Biochemist: The target is the DUF3795 domain-containing protein from Bacteria, and its sequence is MDTGWLAACGLDCGPCEIRLAPADEVAARVVVDWFRSQGWLAEGEGMAQVLDRKMYCTGCLGSRETHWSADCWILTCCVDQRGHDNCAQCERFPCPRLVDWARQNEGYGAALARLQRLHAGSGMPPA
The starting binder, a 64-residue minibinder, is SEEERRKERLEKLGKALAEAGKKNTAPEYGDIKKLSPEERFKHFREHAHKAHNEFHAIMAKMQQ

A model of the two together, with the target as the first chain:
């Protein structure tokens, strides 16, 4: 199975501008404009500051120094404590905490659905 | 073309993110543009989870 850029929470980070920004000029423009609109970057600041301040992501299986949320509970539980690649590999999947997290928006809901499809295809019994 | 569709999607995403920034009136955001660069970075880190939620909520709407 090709996991590609699958996050611990089930997000597909392949097309994500936060991950792409260091290597993709168009994604970088989106991210820089976003940070300026939020006030996290000054008007004269740009991608050089994003790289220097590590305001991007290299995925859940990458370095914690370049993870968007260093203290993400899903990452800590799934990868660091349980040794899984994603929550679909957990015997407790889908745990109530993850389900509640996924209700926050449609993108997180789609991430959970992706993990549900992976879990069903693995032959692992339902929780 | 695929590149042209990607460019259009990214332009829509950029507009949606800018619109969300204009509506960001929660008390904890204050006027962060008056903060020092270090204070703005600390604010970013403290609110990274909320920002991630907003980003992916908007991204999901763009992919429908």
């Amino acid at each position: 199975m090709d996991t590609g850029w699958l996050a611990a929470c089930g997000l597909d980070c392949g097309p994500c501008e936060i991950r792409l920004a260091p290597a993709d000029e168009v994604a970088a423009r989106v991210v820089v404009d976003w940070f300026r609109s939020q006030g996290w970057l000054a008007e004269g600041e740009g991608m050089a500051q994003v790289l220097d301040r590590k305001m991007y992501c290299t995925g859940c299986l990458g370095s914690r120094e370049t993870h968007w949320s260093a203290d993400c509970w899903i990452l800590t539980c799934c990868v660091d404590q349980r040794g899984h690649d994603n929550c679909a590999q957990c015997e407790r999947f889908p745990c109530p905490r993850l389900v509640d997290w996924a209700r926050q928006n449609e993108g997180y809901g789609a991430a959970l659905a992706r993990l549900q499809r992976l879990h069903a295809g693995s032959g692992m019994p339902p929780a | 073309s695929e590149e042209e569709r990607r460019k259009e999607r990214l332009e829509k995403l950029g507009k949606a993110l800018a619109e969300a920034g204009k509506k960001n009136t929660a008390p904890e955001y204050g006027d962060i543009k008056k903060l020092s660069p270090e204070e703005r970075f600390k604010h970013f880190r403290e609110h990274a989870h909320k920002a991630h939620n907003e980003f992916h909520a908007i991204m999901a709407k763009m992919q429908q």
Every structure and every binding outcome discussed here is inferred by computation, and none has been measured. The first mutant carries two mutations on the binder, lysine in place of Ala18 on helix 1 and glutamine in place of Phe41 on helix 2. Do they raise, lower or preserve predicted binding to the target?

Structural biologist: They are predicted to raise it, so this double mutant becomes the running best. Ala18 makes only slight contact with the target's Ser37, while Lys18 lies against it. Phe41 sits near the target's Arg53 with little real contact, and Gln41 hydrogen-bonds to that residue's backbone. A polar side chain probably suits this spot better than an aromatic ring, but the two mutations came together, so the gain can't be assigned to either. Phe55 of the binder loses its contact with the target's Glu17 along the way.

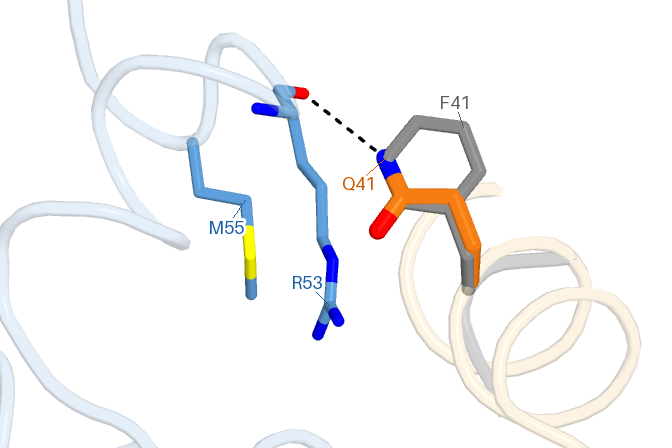
Close-up of glutamine in place of Phe41, with the old side chain in gray, the new one in orange and the target's Arg53 and Met55 in blue. Only one of the repeated predictions is pictured each time, with dashes for its possible hydrogen bonds; the text counts only contacts that most of the models share.

Biochemist: Next, phenylalanine in place of Leu17 on helix 1, together with isoleucine in place of Arg40 on helix 2. Relative to the running best, is this mutant a tighter or a looser binder?

Structural biologist: Looser, by prediction, so the running best is unchanged. Leu17 packs against the target's Trp34. Phe17 keeps that contact and adds Val30 and Asp33. Arg40 forms a salt bridge with the target's Glu45, though it also sits near the like-charged Arg53. Ile40 can only pack on Arg53, so the salt bridge is gone. That loss is a plausible reason for the result, but the pair doesn't show which mutation does the harm.

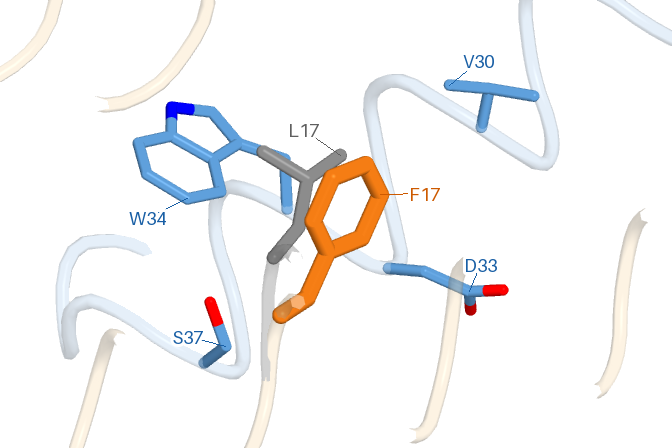
Close-up of phenylalanine in place of Leu17, with the target's Val30, Asp33, Trp34 and Ser37.

Biochemist: My supervisor wants this one checked: lysine in place of Met59, towards the end of helix 2. Is it predicted to be a better binder than the running best?

Structural biologist: Yes, it is the better binder by prediction, and it becomes the running best. Met59 packs on the target's Cys16. Lys59 instead forms a salt bridge with the target's Glu17, and Phe55, one turn back on the same helix, regains its contact with Glu17. The likely reason is charge: a positive side chain answers an acidic residue that methionine can't pair with.

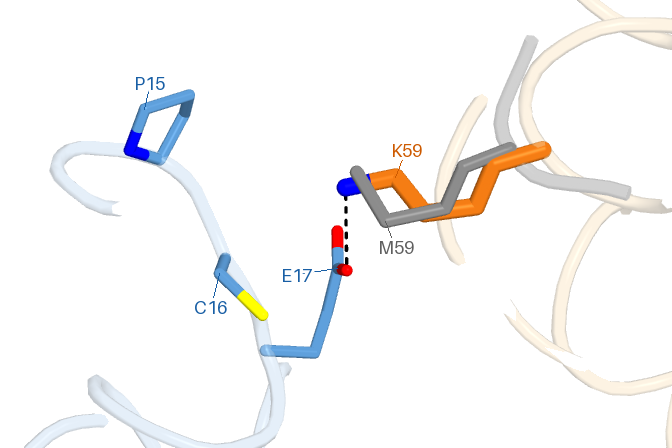
Close-up of lysine in place of Met59, with the target's Pro15, Cys16 and Glu17.

Biochemist: Now serine in place of His49 on helix 2. Does it raise, lower or preserve predicted binding?

Structural biologist: It is predicted to preserve it, and the running best stays as it is. His49 has only light contact with the target's Ser69 and Tyr108. Ser49 touches the same two residues and Asp71 just as lightly. With so little contact on either side of the swap, there is probably not much to lose.

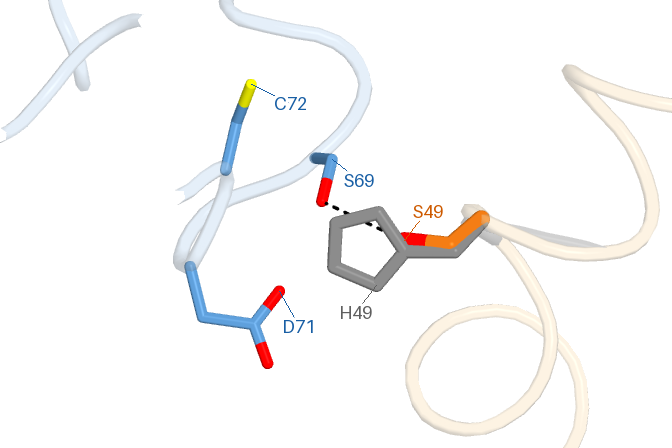
Close-up of serine in place of His49, with the target's Ser69, Asp71 and Cys72.

Biochemist: Phenylalanine in place of Leu17 again, this time alone and on the present running best. Is the mutant a tighter or a looser binder?

Structural biologist: Much looser, by prediction, so Leu17 stays. Phe17 still packs on the target's Trp34 and gains Val30, yet contacts around it disappear: Leu13 leaves Glu17, Ala51 leaves Trp34 and Phe55 leaves Cys16, the second residue in each pair being the target's. The larger ring probably crowds its neighbours. This also shows that phenylalanine is unfavorable here without any change at Arg40, whose own part in the earlier double mutant remains unknown.

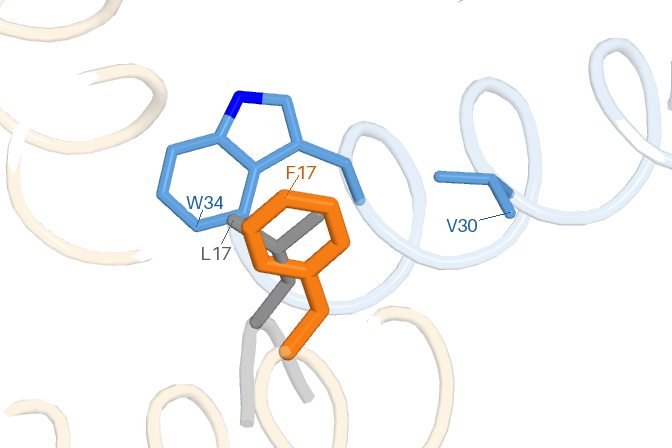
Close-up of phenylalanine in place of Leu17 as a single mutation, with the target's Val30 and Trp34.

Biochemist: I have been asked to check glutamine in place of Ala20 on helix 1. Is that version predicted to be better than the running best?

Structural biologist: Yes, it is predicted to be the better binder, and the mutation is carried forward. The contacts don't explain why. Ala20 only brushes the target's Gln38, and Gln20 has no lasting contact with the target at all. Elsewhere, Arg40 of the binder gains packing on the target's Trp40 while Lys33 loses its contact with Gly39.

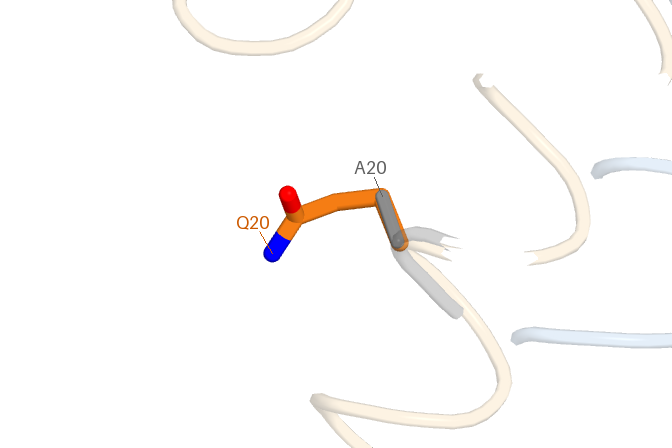
Close-up of glutamine in place of Ala20, where no target residue is close enough to be drawn.

Biochemist: Two mutations on helix 2 next: lysine in place of Arg45 and proline in place of His52. Do they raise, lower or preserve predicted binding?

Structural biologist: They are predicted to lower it, and by a wide margin, so neither is kept. Arg45 hydrogen-bonds to the backbone of the target's Arg53 and Lys54, and Lys45 holds no steady contact. His52 packs on the target's Trp68 and Tyr108 and hydrogen-bonds to Tyr108, whereas Pro52 keeps only Trp68. Proline inside a helix tends to disrupt it, which is a likely cause here, but the pair doesn't separate that from the loss of Arg45.

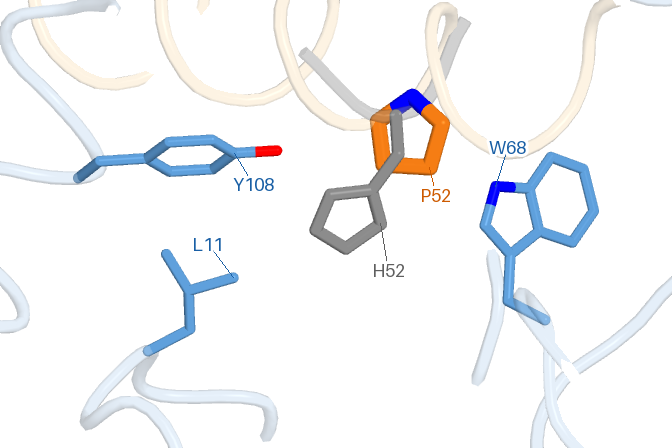
Close-up of proline in place of His52, with the target's Leu11, Trp68 and Tyr108.

Biochemist: Tyrosine in place of Phe55 on helix 2 adds just a hydroxyl group. Relative to the running best, does that make a tighter or a looser binder?

Structural biologist: Looser, by prediction, and Phe55 is retained. Phe55 packs on the target's Cys16, Glu17, Ile18 and Trp34. Tyr55 keeps Cys16, Ile18 and Trp34, and it hydrogen-bonds to Glu17, through both that residue's backbone and its side chain. So new hydrogen bonds don't guarantee a better prediction. Perhaps the polar hydroxyl is poorly suited to a largely greasy contact.

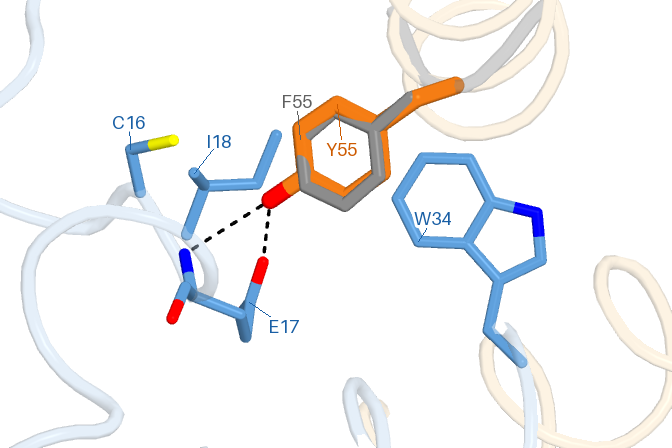
Close-up of tyrosine in place of Phe55, with the target's Cys16, Glu17, Ile18 and Trp34.

Biochemist: Another to verify for my supervisor: glutamate in place of Pro27, near the end of helix 1. Is it the better binder by prediction?

Structural biologist: Yes, it is predicted to be better than the running best and takes its place. Again the contacts give no clear reason, since neither Pro27 nor Glu27 has a steady contact with the target. Nearby, Tyr29 of the binder gains packing on the target's Trp40, but Thr25 loses Gln38 and Arg40 loses Trp40. One possibility is that glutamate fits a helix more easily than proline does.

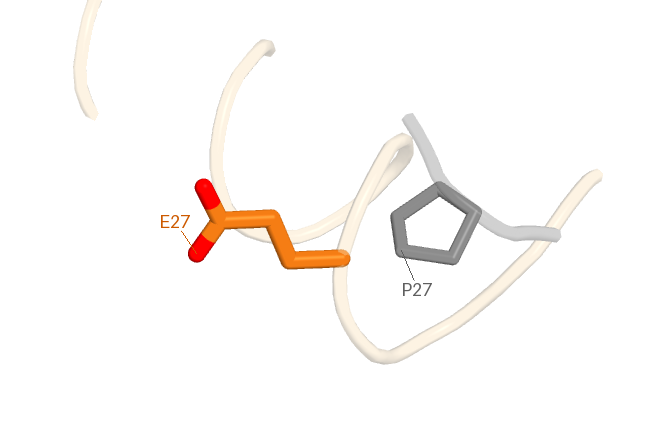
Close-up of glutamate in place of Pro27, with the old binder laid onto the new pose and no target residue close enough to be drawn.

Biochemist: What about alanine in place of Lys18 on helix 1, which undoes one of the earlier mutations? Is predicted binding raised, lowered or preserved?

Structural biologist: Preserved, by prediction, so the running best keeps Lys18. That lysine packs on the target's Asp33 and Ser37, while Ala18 only grazes Ser37. The lysine's contacts therefore seem to add little in this background. That hints that Gln41 mattered more in the first double mutant, though the binder has changed since then, so it isn't proof.

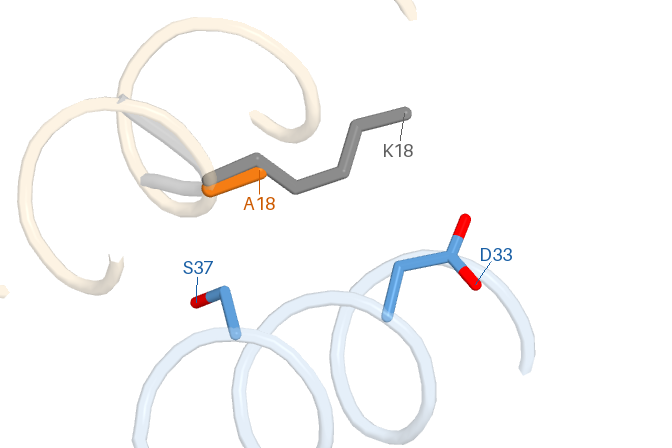
Close-up of alanine in place of Lys18, with the target's Asp33 and Ser37.

Biochemist: Serine in place of His49 once more, now on the updated running best. Is it a tighter or a looser binder?

Structural biologist: Neither; its predicted affinity matches the running best, which is left alone. This time His49 has more to give up: it hydrogen-bonds to the target's Ser69 and Asp71 and packs on Asp71. Ser49 has only light contact with those two and Tyr108. The outcome is the same as before, so the histidine's polar contacts are apparently not essential.

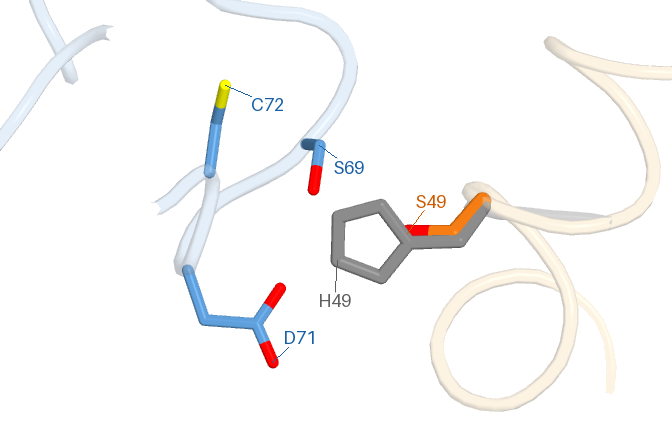
Close-up of serine in place of His49 on the updated binder, with the target's Ser69, Asp71 and Cys72.

Biochemist: One I've been asked to look into is glutamine in place of Ala57 on helix 2. Does the prediction make it a better binder than the running best?

Structural biologist: No, the two are predicted to be on par, and Ala57 remains. Ala57 packs on the target's Asn105. Gln57 does too, and it adds a hydrogen bond to the backbone of the target's Glu106. Lys33 of the binder also gains a salt bridge with the target's Glu43. The contacts don't explain why these additions bring no predicted benefit.

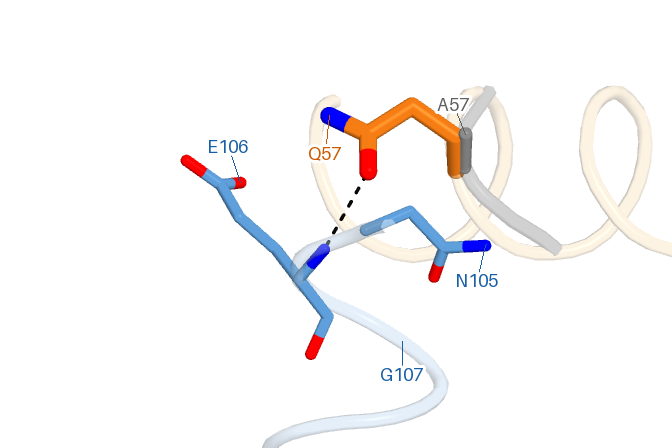
Close-up of glutamine in place of Ala57, with the target's Asn105, Glu106 and Gly107.

Biochemist: Isoleucine in place of Leu10 on helix 1 changes only the shape of a greasy side chain. Does it raise, lower or preserve predicted binding?

Structural biologist: It is predicted to preserve it, and the running best doesn't change. Leu10 packs on the target's Glu17 and Val26, and Ile10 holds both and reaches Val30. Around it, Lys18 trades its contact with Ser37 for a salt bridge with Asp33, Leu13 loses Val30 and Gln64 loses its hydrogen bond to Glu106. The two side chains are alike in size and greasiness, which probably accounts for the even result.

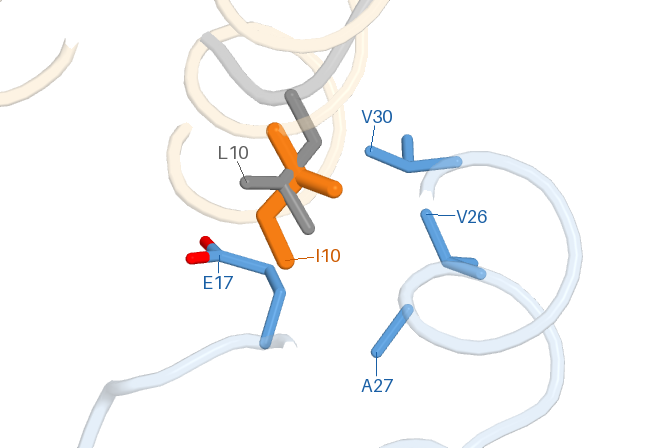
Close-up of isoleucine in place of Leu10, with the target's Glu17, Val26, Ala27 and Val30.

Biochemist: Phenylalanine in place of Gly21 on helix 1 is a far bigger change in size. Tighter or looser than the running best?

Structural biologist: Far looser, by prediction, so the glycine stays. Gly21 lightly touches the target's Ser37 and Gln38. Phe21 packs on Trp34 and Gln38, but three neighbours lose contacts: Lys18 no longer packs on Ser37, Thr25 loses its hydrogen bond to the backbone of Ser37, and Tyr29 comes away from Trp40. A large ring where there was no side chain probably pushes the surfaces out of register.

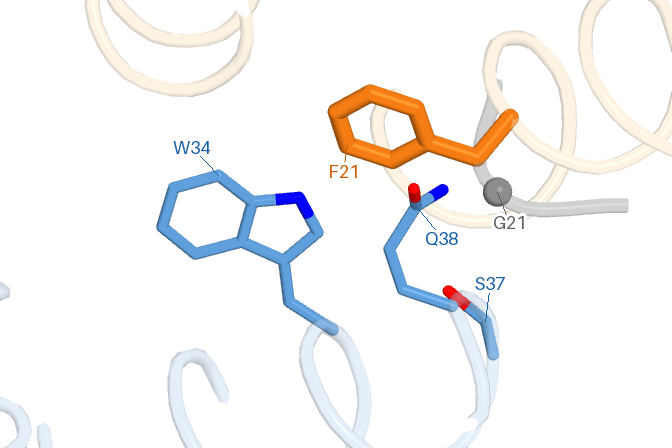
Close-up of phenylalanine in place of Gly21, with the target's Trp34, Ser37 and Gln38.

Biochemist: Back to Ala57, with serine in its place. My supervisor's question is whether this version is the better binder.

Structural biologist: No, it is predicted to be on par with the running best, which stands. Ala57 and Ser57 both pack on the target's Asn105, and no other contact changes. Serine is nearly as small as alanine, so an even result is unsurprising.

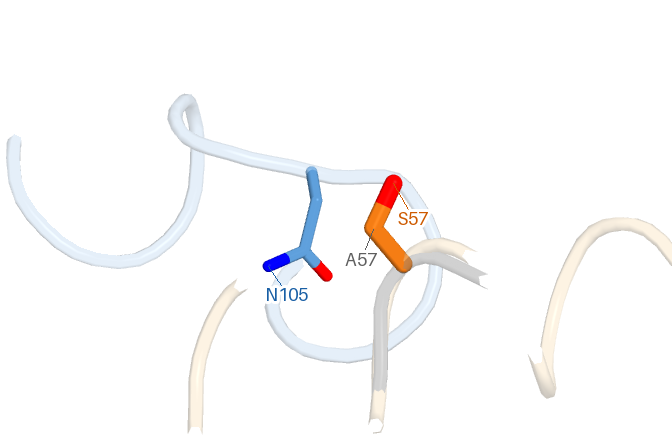
Close-up of serine in place of Ala57, with the target's Asn105.

Biochemist: Now a pair on helix 2, tryptophan in place of Gln41 and isoleucine in place of Phe44. Is predicted binding raised, lowered or preserved?

Structural biologist: Lowered, by prediction, and both mutations are dropped. Gln41 packs on the target's Arg53 and hydrogen-bonds to its backbone, whereas Trp41 packs on Met55 instead. Phe44 packs on the target's Trp40, Met55 and Trp68, and Ile44 keeps only Trp40. His43 and Arg45 also lose their hydrogen bonds to the target. Isoleucine is smaller than phenylalanine and has no ring, which may explain the lost packing, but the blame can't be divided between the two mutations.

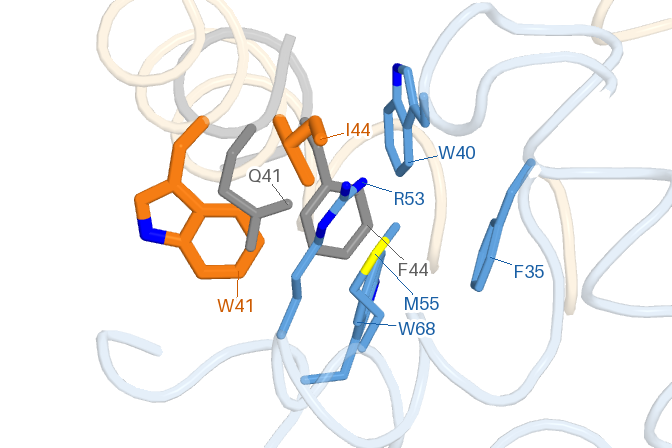
Close-up of tryptophan in place of Gln41 and isoleucine in place of Phe44, with the target's Phe35, Trp40, Arg53, Met55 and Trp68.

Biochemist: Valine in place of Asn53 on helix 2 swaps a polar side chain for a greasy one. Does that give a tighter or a looser binder?

Structural biologist: Neither, as the predicted affinity equals that of the running best, and Asn53 is kept. The asparagine side chain hydrogen-bonds to the target's Gln104 and Asn105, and Val53 loses both bonds. It packs on Gln104 and Tyr108 instead, and the binder's backbone at this position still hydrogen-bonds to Asn105 and Tyr108. The new packing and the surviving backbone bonds may make up for what is lost.

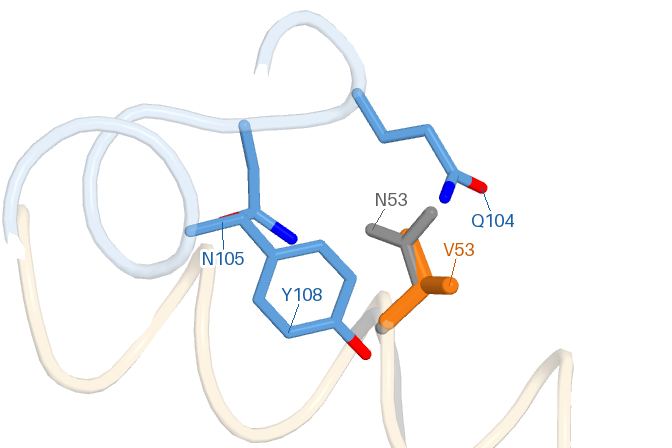
Close-up of valine in place of Asn53, with the target's Gln104, Asn105 and Tyr108.

Biochemist: And asparagine in place of Lys59 on helix 2, which I also need to check. Is it predicted to beat the running best?

Structural biologist: No, they are predicted to be on par, so Lys59 stays. Lys59 forms a salt bridge with the target's Glu17 and hydrogen-bonds to the backbone of Pro15. Asn59 gives up Pro15 but hydrogen-bonds to Glu17. A polar partner for Glu17 may be enough here, even without the charge.

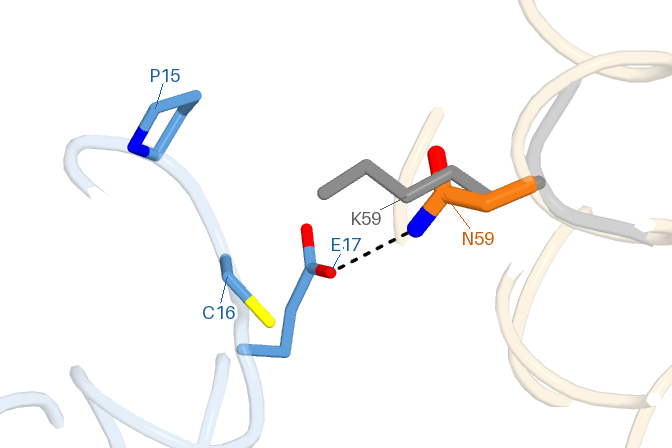
Close-up of asparagine in place of Lys59, with the target's Pro15, Cys16 and Glu17.

Biochemist: Which design ends up as the overall best, then?

Structural biologist: It is the starting binder with five mutations: lysine in place of Ala18, glutamine in place of Ala20, glutamate in place of Pro27, glutamine in place of Phe41 and lysine in place of Met59. It is predicted to bind far better than the start, and its sequence is SEEERRKERLEKLGKALKEQGKKNTAEEYGDIKKLSPEERQKHFREHAHKAHNEFHAIKAKMQQ

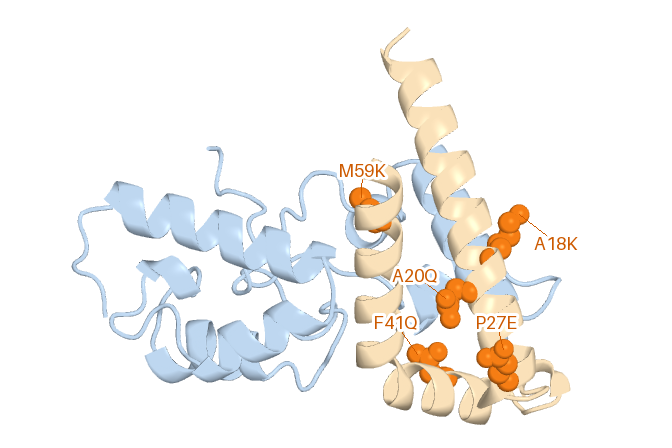
The whole final complex, with the target in pale blue, the binder in pale orange and the side chains that differ from the start as orange spheres.

Biochemist: So what does this target want from a binder?

Structural biologist: The predictions favor two helices that each present a greasy stripe. On helix 1, Leu10, Leu13 and Leu17 lie along the target's Glu17, Val26, Val30 and Trp34. Position 10 accepts leucine or isoleucine, but position 17 wants leucine, as phenylalanine fares worse both times. On helix 2, Phe44 and Phe55 fill the greasy contacts, the first around Trp40, Met55 and Trp68, the second around Cys16, Ile18 and Trp34. Tyrosine is disfavored at 55. Isoleucine at 44 was tried only alongside Trp41, so the case for Phe44 is weaker.

Polar groups pay off in particular places. Position 59 should offer Glu17 a polar partner, and lysine or asparagine serves. Glutamine looks suitable at 41, beside Arg53, though every change there came with another. Glutamine at 20 and glutamate at 27 are favored for reasons the contacts don't reveal. Positions 18, 49, 53 and 57 tolerate the swaps tried, so they are places to adjust other properties.

What to avoid is bulk where the helix runs close to the target, above all at Gly21 and Leu17. Proline in the middle of helix 2 is also a poor bet, as is giving up Arg45, although those two were only tested together. And a new contact is not a gain in itself: several mutants here add contacts and are still predicted to bind no better, or worse.